# Reading a minibinder's interface with a GNAT family N-acetyltransferase

How can a small helical protein cover aromatic side chains while also satisfying the charged and polar groups around them? This site on a GNAT family N-acetyltransferase posed that problem. The target's Phe23, Trp25 and Phe72 lay among basic residues (Arg24, Lys75, Arg79, Lys80) and a run of amides from Asn108 to Asn110.

Target sequence: MEFSVRFLNETDYDVLCQWWKAFRWTAPPRDFLPENGTGGMMVHKDGVNIVAGFIYFTNSAIAWSEFIISNFDYKDKDRKEAIKILIYELNELAKRKGSKYIYTVVKNQNLKKIYQEMGYANGSVKVDEMVLVL

Starting binder: NSISDEEFLEQQQKVMSEILDNVDEDKLDEALDKVKVAFDKLDEAIEKNGGISEEIIAQFERELQEVVEQVLN

This is the structural model for those sequences.
């Protein structure tokens, strides 16, 4: 049984909304997301979607990896490996697109540990996320 | 005093964050299964009652404390 990776398509957003809802998280609107909800990748195995994430490219050397979400009901005990594959593939995509740095904001310690295992170093720590509605 | 739907959702999110911060990776899937049972019971209770209540919130807090104790110990 091997993991496969694909780009997101237009039907994935509704699936991801179910995953966000299961975690009790508010789903981001499509227009928050790169490519209106398709600017990311999905890891799947044996016809089961496991984890997805998005990447924002910028007009600079930096890309941002964001909105990682996994299938709440996934049971094969290899969720972490699937997340690592996703992060690796998003990193490689950014590299192919010419980014020099990839940034993320992590919201929990288990995900932070995974990024550290993938070679991410701390950026800013003890910062606040701010938002303004325009 | 009751809390708003939005405030109660924030409590649910805080619980999820506690699990994601503290549960060992090798126990994470089991922890998520247990918390799903608690969330499903909560959703069912809210539907039957036609909204949140202090009794529903207290029940959720007790069940969730049990889940946290089971998965962290």
């Amino acid at each position: 049984m091997e993991f496969s990776v694909r780009f997101l398509n237009e039907t994935d957003y509704d699936v991801l909304c179910q995953w966000w809802k299961a975690f009790r998280w508010t789903a981001p609107p499509r227009d928050f997301l790169p490519e209106n909800g398709t600017g990311g990748m999905m890891v799947h195995k044996d016809g089961v979607n496991i984890v997805a994430g998005f990447i924002y490219f910028t007009n600079s050397a930096i890309a941002w990896s964001e909105f990682i979400i996994s299938n709440f009901d996934y049971k094969d005990k290899d969720r972490k490996e699937a997340i690592k594959i996703l992060i690796y593939e998003l990193n490689e995509l950014a590299k192919r697109k010419g980014s020099k740095y990839i940034y993320t904001v992590v919201k929990n310690q288990n995900l932070k540990k995974i990024y550290q295992e993938m070679g991410y170093a701390n950026g800013s720590v003890k910062v606040d996320e701010m938002v303004l509605v325009l | 005093n009751s809390i708003s739907d939005e405030e109660f959702l924030e409590q649910q999110q805080k619980v999820m964050s506690e699990i994601l911060d503290n549960v060992d990776e090798d126990k994470l899937d089991e922890a998520l299964d247990k918390v799903k049972v608690a969330f499903d019971k909560l959703d069912e209770a809210i539907e039957k009652n036609g909204g949140i209540s202090e009794e529903i919130i207290a029940q959720f807090e007790r069940e969730l404390q049990e889940v946290v104790e089971q998965v962290l110990n």

The binder had 73 residues and met the target through its first two helices and the loop between them. All structures and effects on binding described here came from computation, not experiment.

## L20H and D21Q

The binder with L20H and D21Q was expected to bind far less avidly than the starting design. In helix 1, Leu20 had rested against the target's Trp25 and Asn108. His20 kept both and added Phe23, but a hydrogen bond between its backbone and that of the target's Asn110 disappeared. Asp21 had touched the target's Asn108 and Gln109 and bonded to the Gln109 backbone, whereas Gln21 bonded to the Lys107 backbone instead. Either a polar ring in place of leucine or the rearranged hydrogen bonds could have been costly.

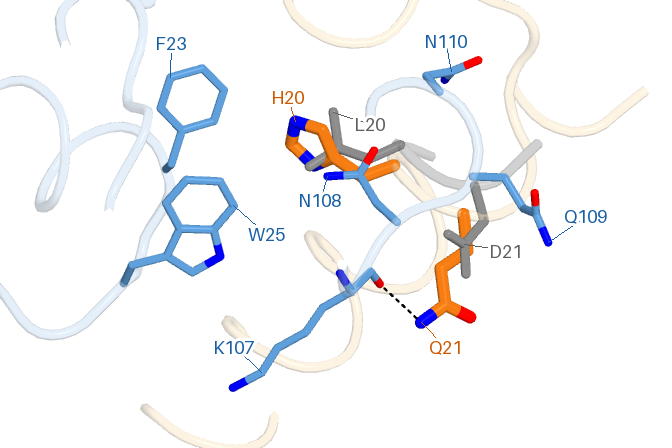
L20H and D21Q near the target's Phe23, Trp25 and Lys107 to Asn110, with old side chains gray, new ones orange and target residues blue. In every panel, a dashed line is a polar contact in that particular model; some don't hold up in repeat predictions, and the text doesn't count them.

## L9R and L20I

Predicted binding after L9R and L20I was reduced. In helix 1, Leu9 had grazed the target's Arg24, and Arg9 only grazed Thr26. Ile20 made the same contacts as His20 and likewise lost the backbone-to-backbone bond with the target's Asn110. New contacts from the binder's Gln13 to the target's Trp25 and Thr26 did not compensate. Leucine's shape may have mattered, although the added charge at position 9 could also have hurt.

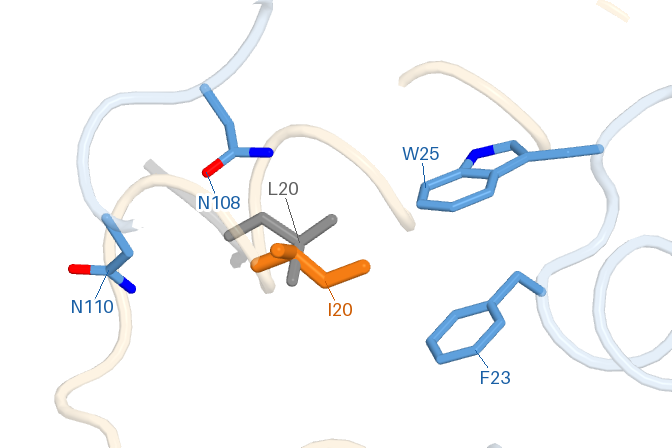
L20I beside the target's Phe23, Trp25, Asn108 and Asn110.

## Q13S and S17D

In the modelled complex, the variant with Q13S and S17D bound more favorably than the starting design. Both mutations lay in helix 1. Ser13 no longer leaned on the target's Arg24 as Gln13 had, but kept the hydrogen bond to its backbone, and the binder's Leu9 now settled against that arginine. Ser17 had lacked a steady partner, while Asp17 bonded to the target's Trp25, whose ring NH suits a carboxylate. The mutations' separate contributions were unknown. Both were carried forward in the new best design so far.

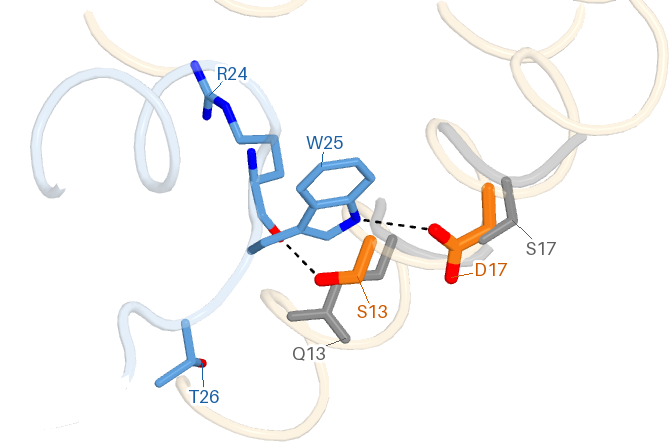
Q13S and S17D beside the target's Arg24, Trp25 and Thr26.

## L28Y and D43M

The L28Y and D43M form was predicted to grip the target far less tightly than the best design so far. In helix 2, Leu28 had only brushed the target's Arg79, while Asp43 had formed a salt bridge with Arg24. Methionine cannot supply that charge, and tyrosine needs more room than leucine. No reliable binding position emerged, so these explanations remained conjecture.

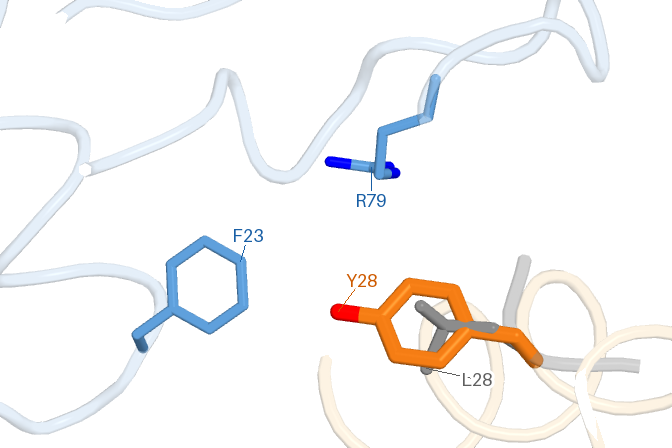
L28Y near the target's Phe23 and Arg79, with the variant laid onto the earlier design's pose.

## I19Y and D21S

The binder with I19Y and D21S was expected to bind much less avidly than the best design so far. In helix 1, Ile19 had skimmed the target's Asn110, and Asp21 had touched Asn108 and bonded to the Gln109 backbone. A shorter, neutral serine might have missed that bond, or tyrosine might have crowded the loop. The variant's placement was too uncertain to tell.

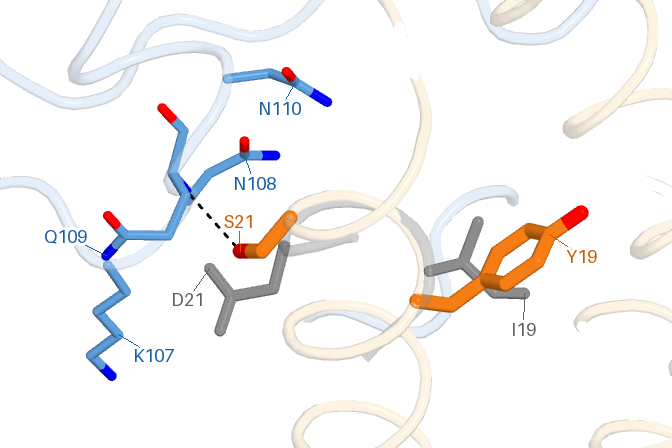
D21S and I19Y near the target's Lys107 to Asn110.

## V23L and F39Y

Computed binding after V23L and F39Y fell sharply. In the binder's connecting loop, Leu23 kept Val23's backbone hydrogen bond to the target's Asn110. In helix 2, Tyr39 lay against the target's Arg24 as Phe39 had. The contacts therefore did not explain the loss, a reminder that chemically conservative mutations need not be harmless.

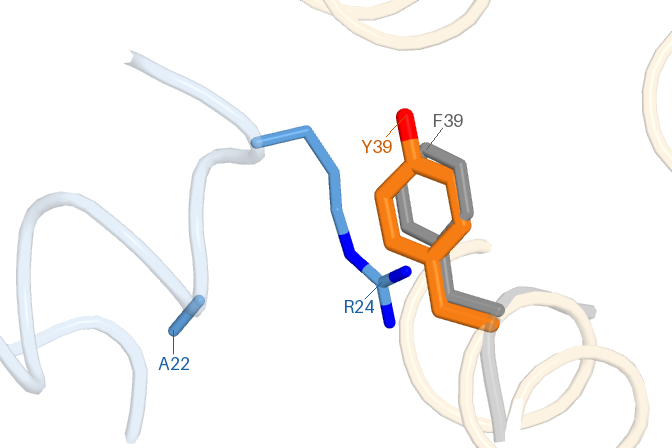
F39Y beside the target's Ala22 and Arg24.

## E6A and L9H

In the modelled complex, the variant with E6A and L9H bound more favorably than the best design so far. Neither Glu6 nor Ala6, early in helix 1, touched the target steadily. One turn along, Leu9 had rested on the target's Arg24, whereas His9 rested on Trp25. Contact between the two rings may have helped, as may alanine's preference for helices. Both mutations were kept, making this the best design so far.

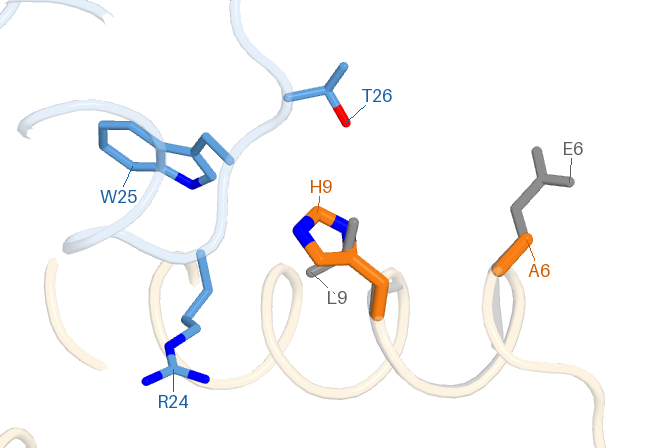
L9H and E6A near the target's Arg24, Trp25 and Thr26.

## S2N and V15A

The S2N and V15A form was predicted to grip about as tightly as the best design so far. Position 2 lay in the binder's N-terminal loop and position 15 in helix 1. Neither had a steady target contact before or after, which probably explained the tolerance. The mutations were not retained.

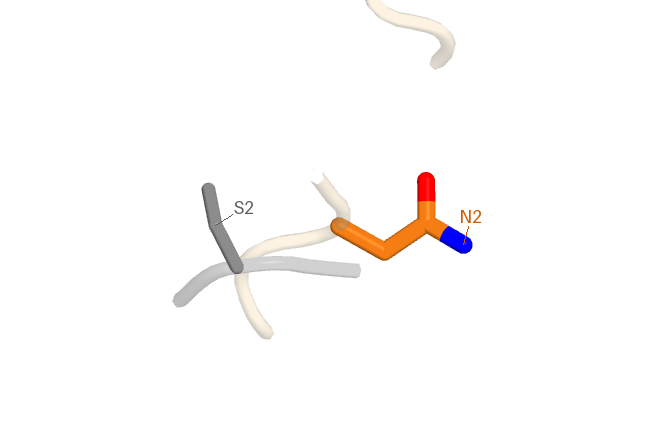
S2N, with no target residue close enough to be drawn.

## N1S and I57V

The binder with N1S and I57V was expected to bind about as avidly as the best design so far. One mutation shortened a polar residue at the N-terminus, and the other removed a methyl group in helix 3. Neither position engaged the target in either form, and neither mutation was adopted.

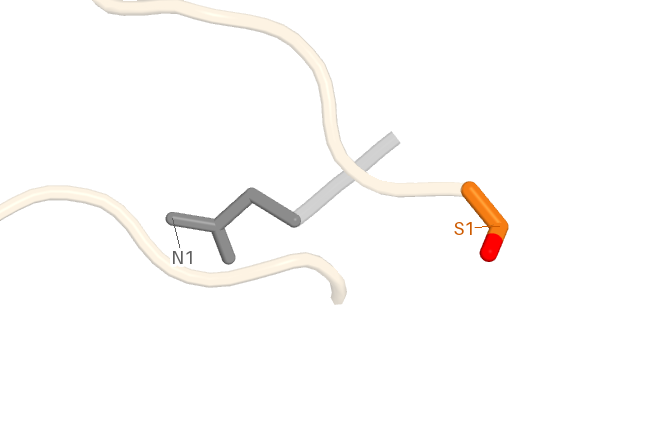
N1S, with the old binder laid onto the new pose and no target residue close enough to be drawn.

## L32A and D33H

Predicted binding after L32A and D33H was greatly reduced. In helix 2, Leu32 had covered the target's Phe23 and Phe72, but the small Ala32 scarcely reached Phe72. Asp33 had lain against the target's Lys75 in a salt bridge, while His33 merely brushed it. Hydrophobic packing and a charge pair thus vanished together, and a new contact from the binder's Leu28 to the target's Asn110 apparently could not replace them.

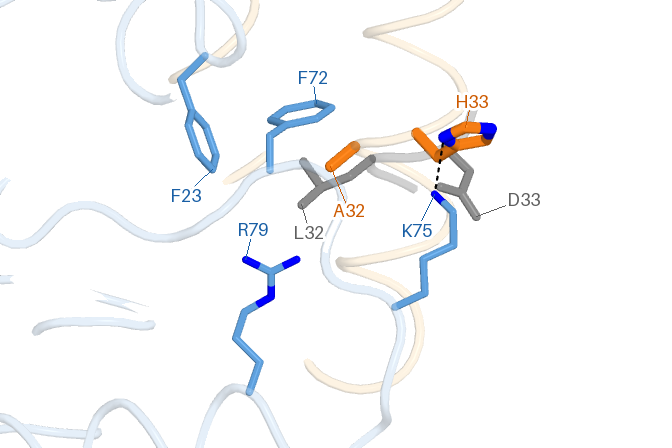
L32A and D33H near the target's Phe23, Phe72, Lys75 and Arg79.

## Q11K and E66K

In the modelled complex, the variant with Q11K and E66K bound about as favorably as the best design so far. Neither position, in helices 1 and 3 respectively, had a steady target partner before or after. Extra positive charge seemed tolerable away from the interface, even with this basic site, but the mutations were not kept.

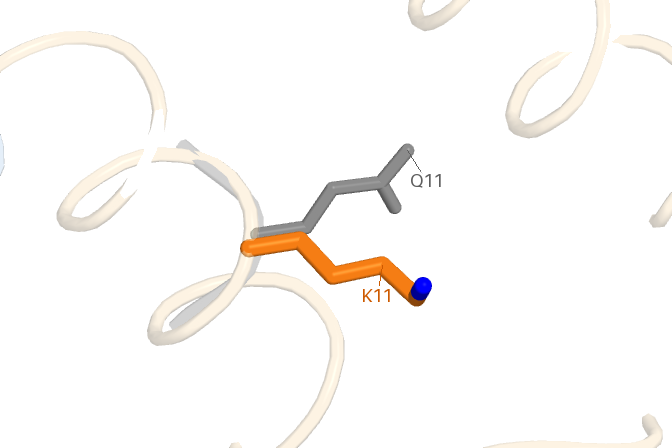
Q11K, with no target residue close enough to be drawn.

## E25Q and L32M

The E25Q and L32M form was predicted to grip less tightly than the best design so far. In the binder's connecting loop, Glu25 had formed a salt bridge with the target's Lys80 while sitting near the like-charged Glu117. Neutral Gln25 still touched Lys80 but gave up both the attraction and the repulsion. Met32 reached the target's Phe23 and Phe72 as leucine had, although the binder's Asp33 lost its packing against the target's Lys75. The missing salt bridge or methionine's greater flexibility could have been responsible.

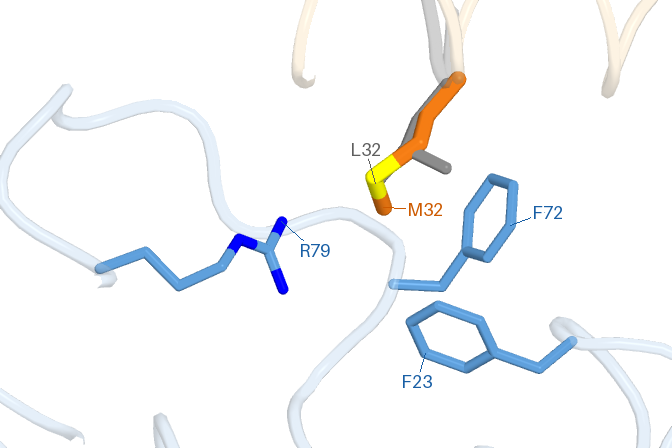
L32M beside the target's Phe23, Phe72 and Arg79.

## S2N and S13R

The binder with S2N and S13R was expected to bind far less avidly than the best design so far. Position 2 again made no steady contact. Arg13 lay against the target's Trp25 but lacked Ser13's hydrogen bond to the Arg24 backbone, and the binder's Asp33 stopped packing against the target's Lys75. Because S2N had been tolerated alongside V15A, suspicion fell on S13R, which put a long cation near the target's own arginine.

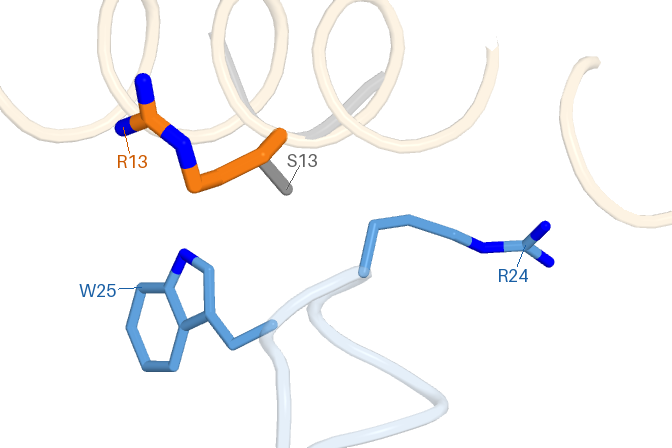
S13R beside the target's Arg24 and Trp25.

## L32P and K36R

Computed binding after L32P and K36R dropped steeply. Pro32 touched the target's Phe72 but lost leucine's contact with Phe23, and proline, lacking a backbone NH, may have distorted helix 2. Arg36 preserved Lys36's contact with the target's Phe72 and added a salt bridge to Asp73. Elsewhere, the binder's Asp17 paired with the target's Lys107, while its Leu20 left Asn108. The new charge pairs did not rescue the variant.

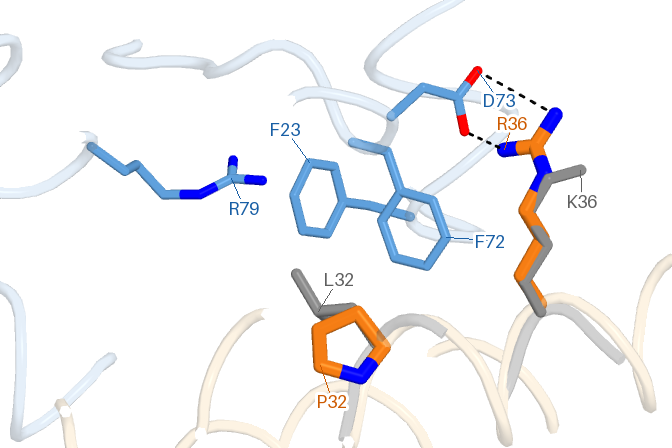
K36R and L32P near the target's Phe23, Phe72, Asp73 and Arg79.

## S13Q and L42D

In the modelled complex, the variant with S13Q and L42D bound far less favorably than the best design so far. Gln13 only grazed the target's Arg24 and Trp25, losing serine's hydrogen bond, and the binder's His9 came off Trp25. Glutamine had made that bond in the starting design, so its fit seemed to depend on context. In helix 2, Leu42 had barely reached the target's Arg24, and Asp42 had no steady contact. Replacing that leucine with a charge may have unsettled the binder's own fold.

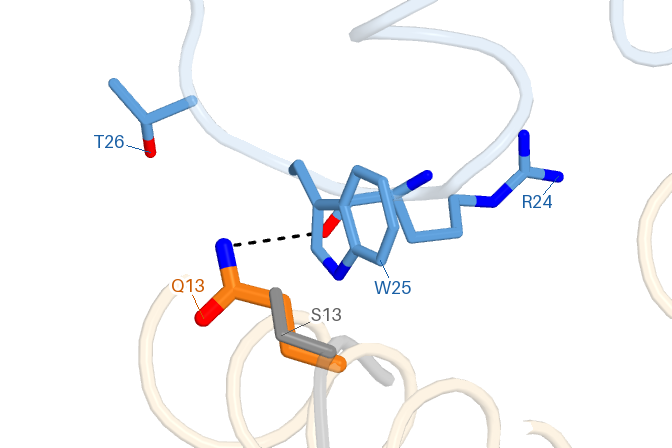
S13Q beside the target's Arg24, Trp25 and Thr26.

## L28R and D43G

The L28R and D43G form was predicted to grip much less tightly than the best design so far. Arg28 traded leucine's faint contact with the target's Arg79 for one with Asn110, and Gly43 abolished the salt bridge to Arg24. The binder's Met16 shifted from the target's Trp25 and Phe72 toward Arg24, and its Leu20 left Asn108. The binder's His9 and Asp29 gained contacts with the target's Arg24 backbone and Lys75, respectively. Asp43 may have been an anchor, but both variants that removed it also changed Leu28.

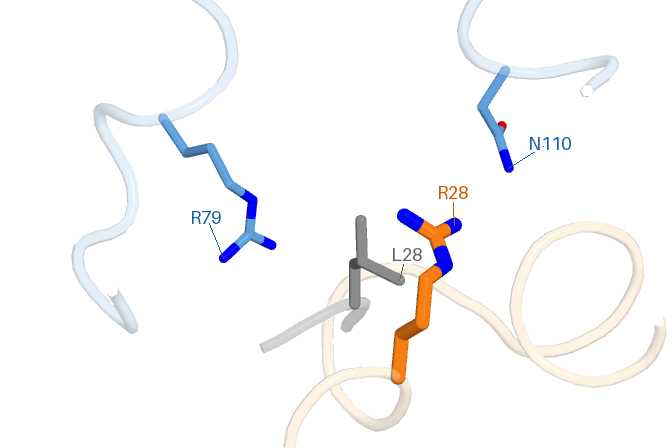
L28R near the target's Arg79 and Asn110.

## H9I and K36H

The binder with H9I and K36H was expected to bind far less avidly than the best design so far. Ile9 lost histidine's contact with the target's Trp25 and only brushed Arg24. His36 still touched the target's Phe72, but would be largely uncharged, unlike Lys36. The loss was consistent with a useful ring contact at position 9, although the lysine could have mattered too.

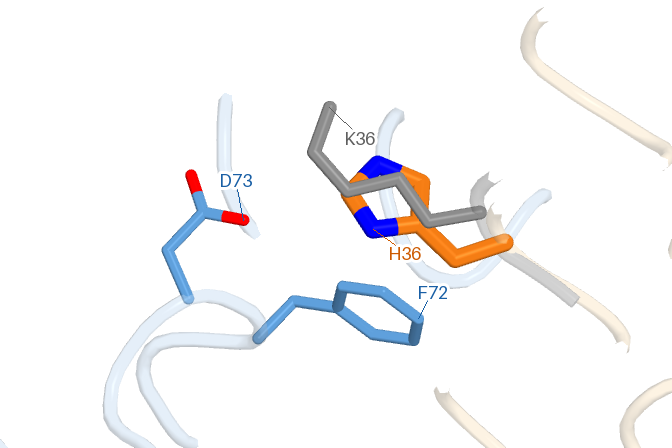
K36H beside the target's Phe72 and Asp73.

## What the predictions favored at this site

The best design overall carried E6A, L9H, Q13S and S17D. It was predicted to bind better than the starting design, with a confidently modelled interface.

Final binder: NSISDAEFHEQQSKVMDEILDNVDEDKLDEALDKVKVAFDKLDEAIEKNGGISEEIIAQFERELQEVVEQVLN

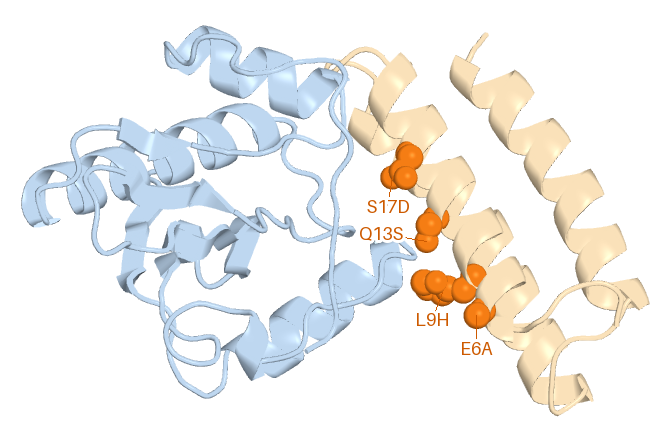
The whole final complex, with the target pale blue, the binder pale orange and side chains that differ from the start as orange spheres.

Because mutations came in pairs, single-position preferences remained inferences. The predictions favored hydrophobic cover for the target's aromatic residues: the binder's Met16 on Phe23, Trp25 and Phe72, its Leu20 on Trp25, and its Leu32 on both phenylalanines, with its Lys36 also against Phe72. The target's Trp25 further suited a histidine ring at binder position 9 and a hydrogen-bonding aspartate at 17.

Around the target's Arg24, the favored binder offered a small serine at 13 for the backbone, and Gln12, Phe39 and Asp43 for polar, aromatic and ionic contact. Its acidic Glu25, Asp29 and Asp33 paired with the target's Lys80, Arg79 and Lys75, respectively. Its Asp21 and the backbone at positions 20 and 23 held the target's Asn108 to Asn110 loop.

The predictions argued against removing the interface carboxylates, replacing Leu20 or Leu32 even with similar residues, and putting arginine at 13. New contacts were no guarantee of better predicted binding when established ones were lost.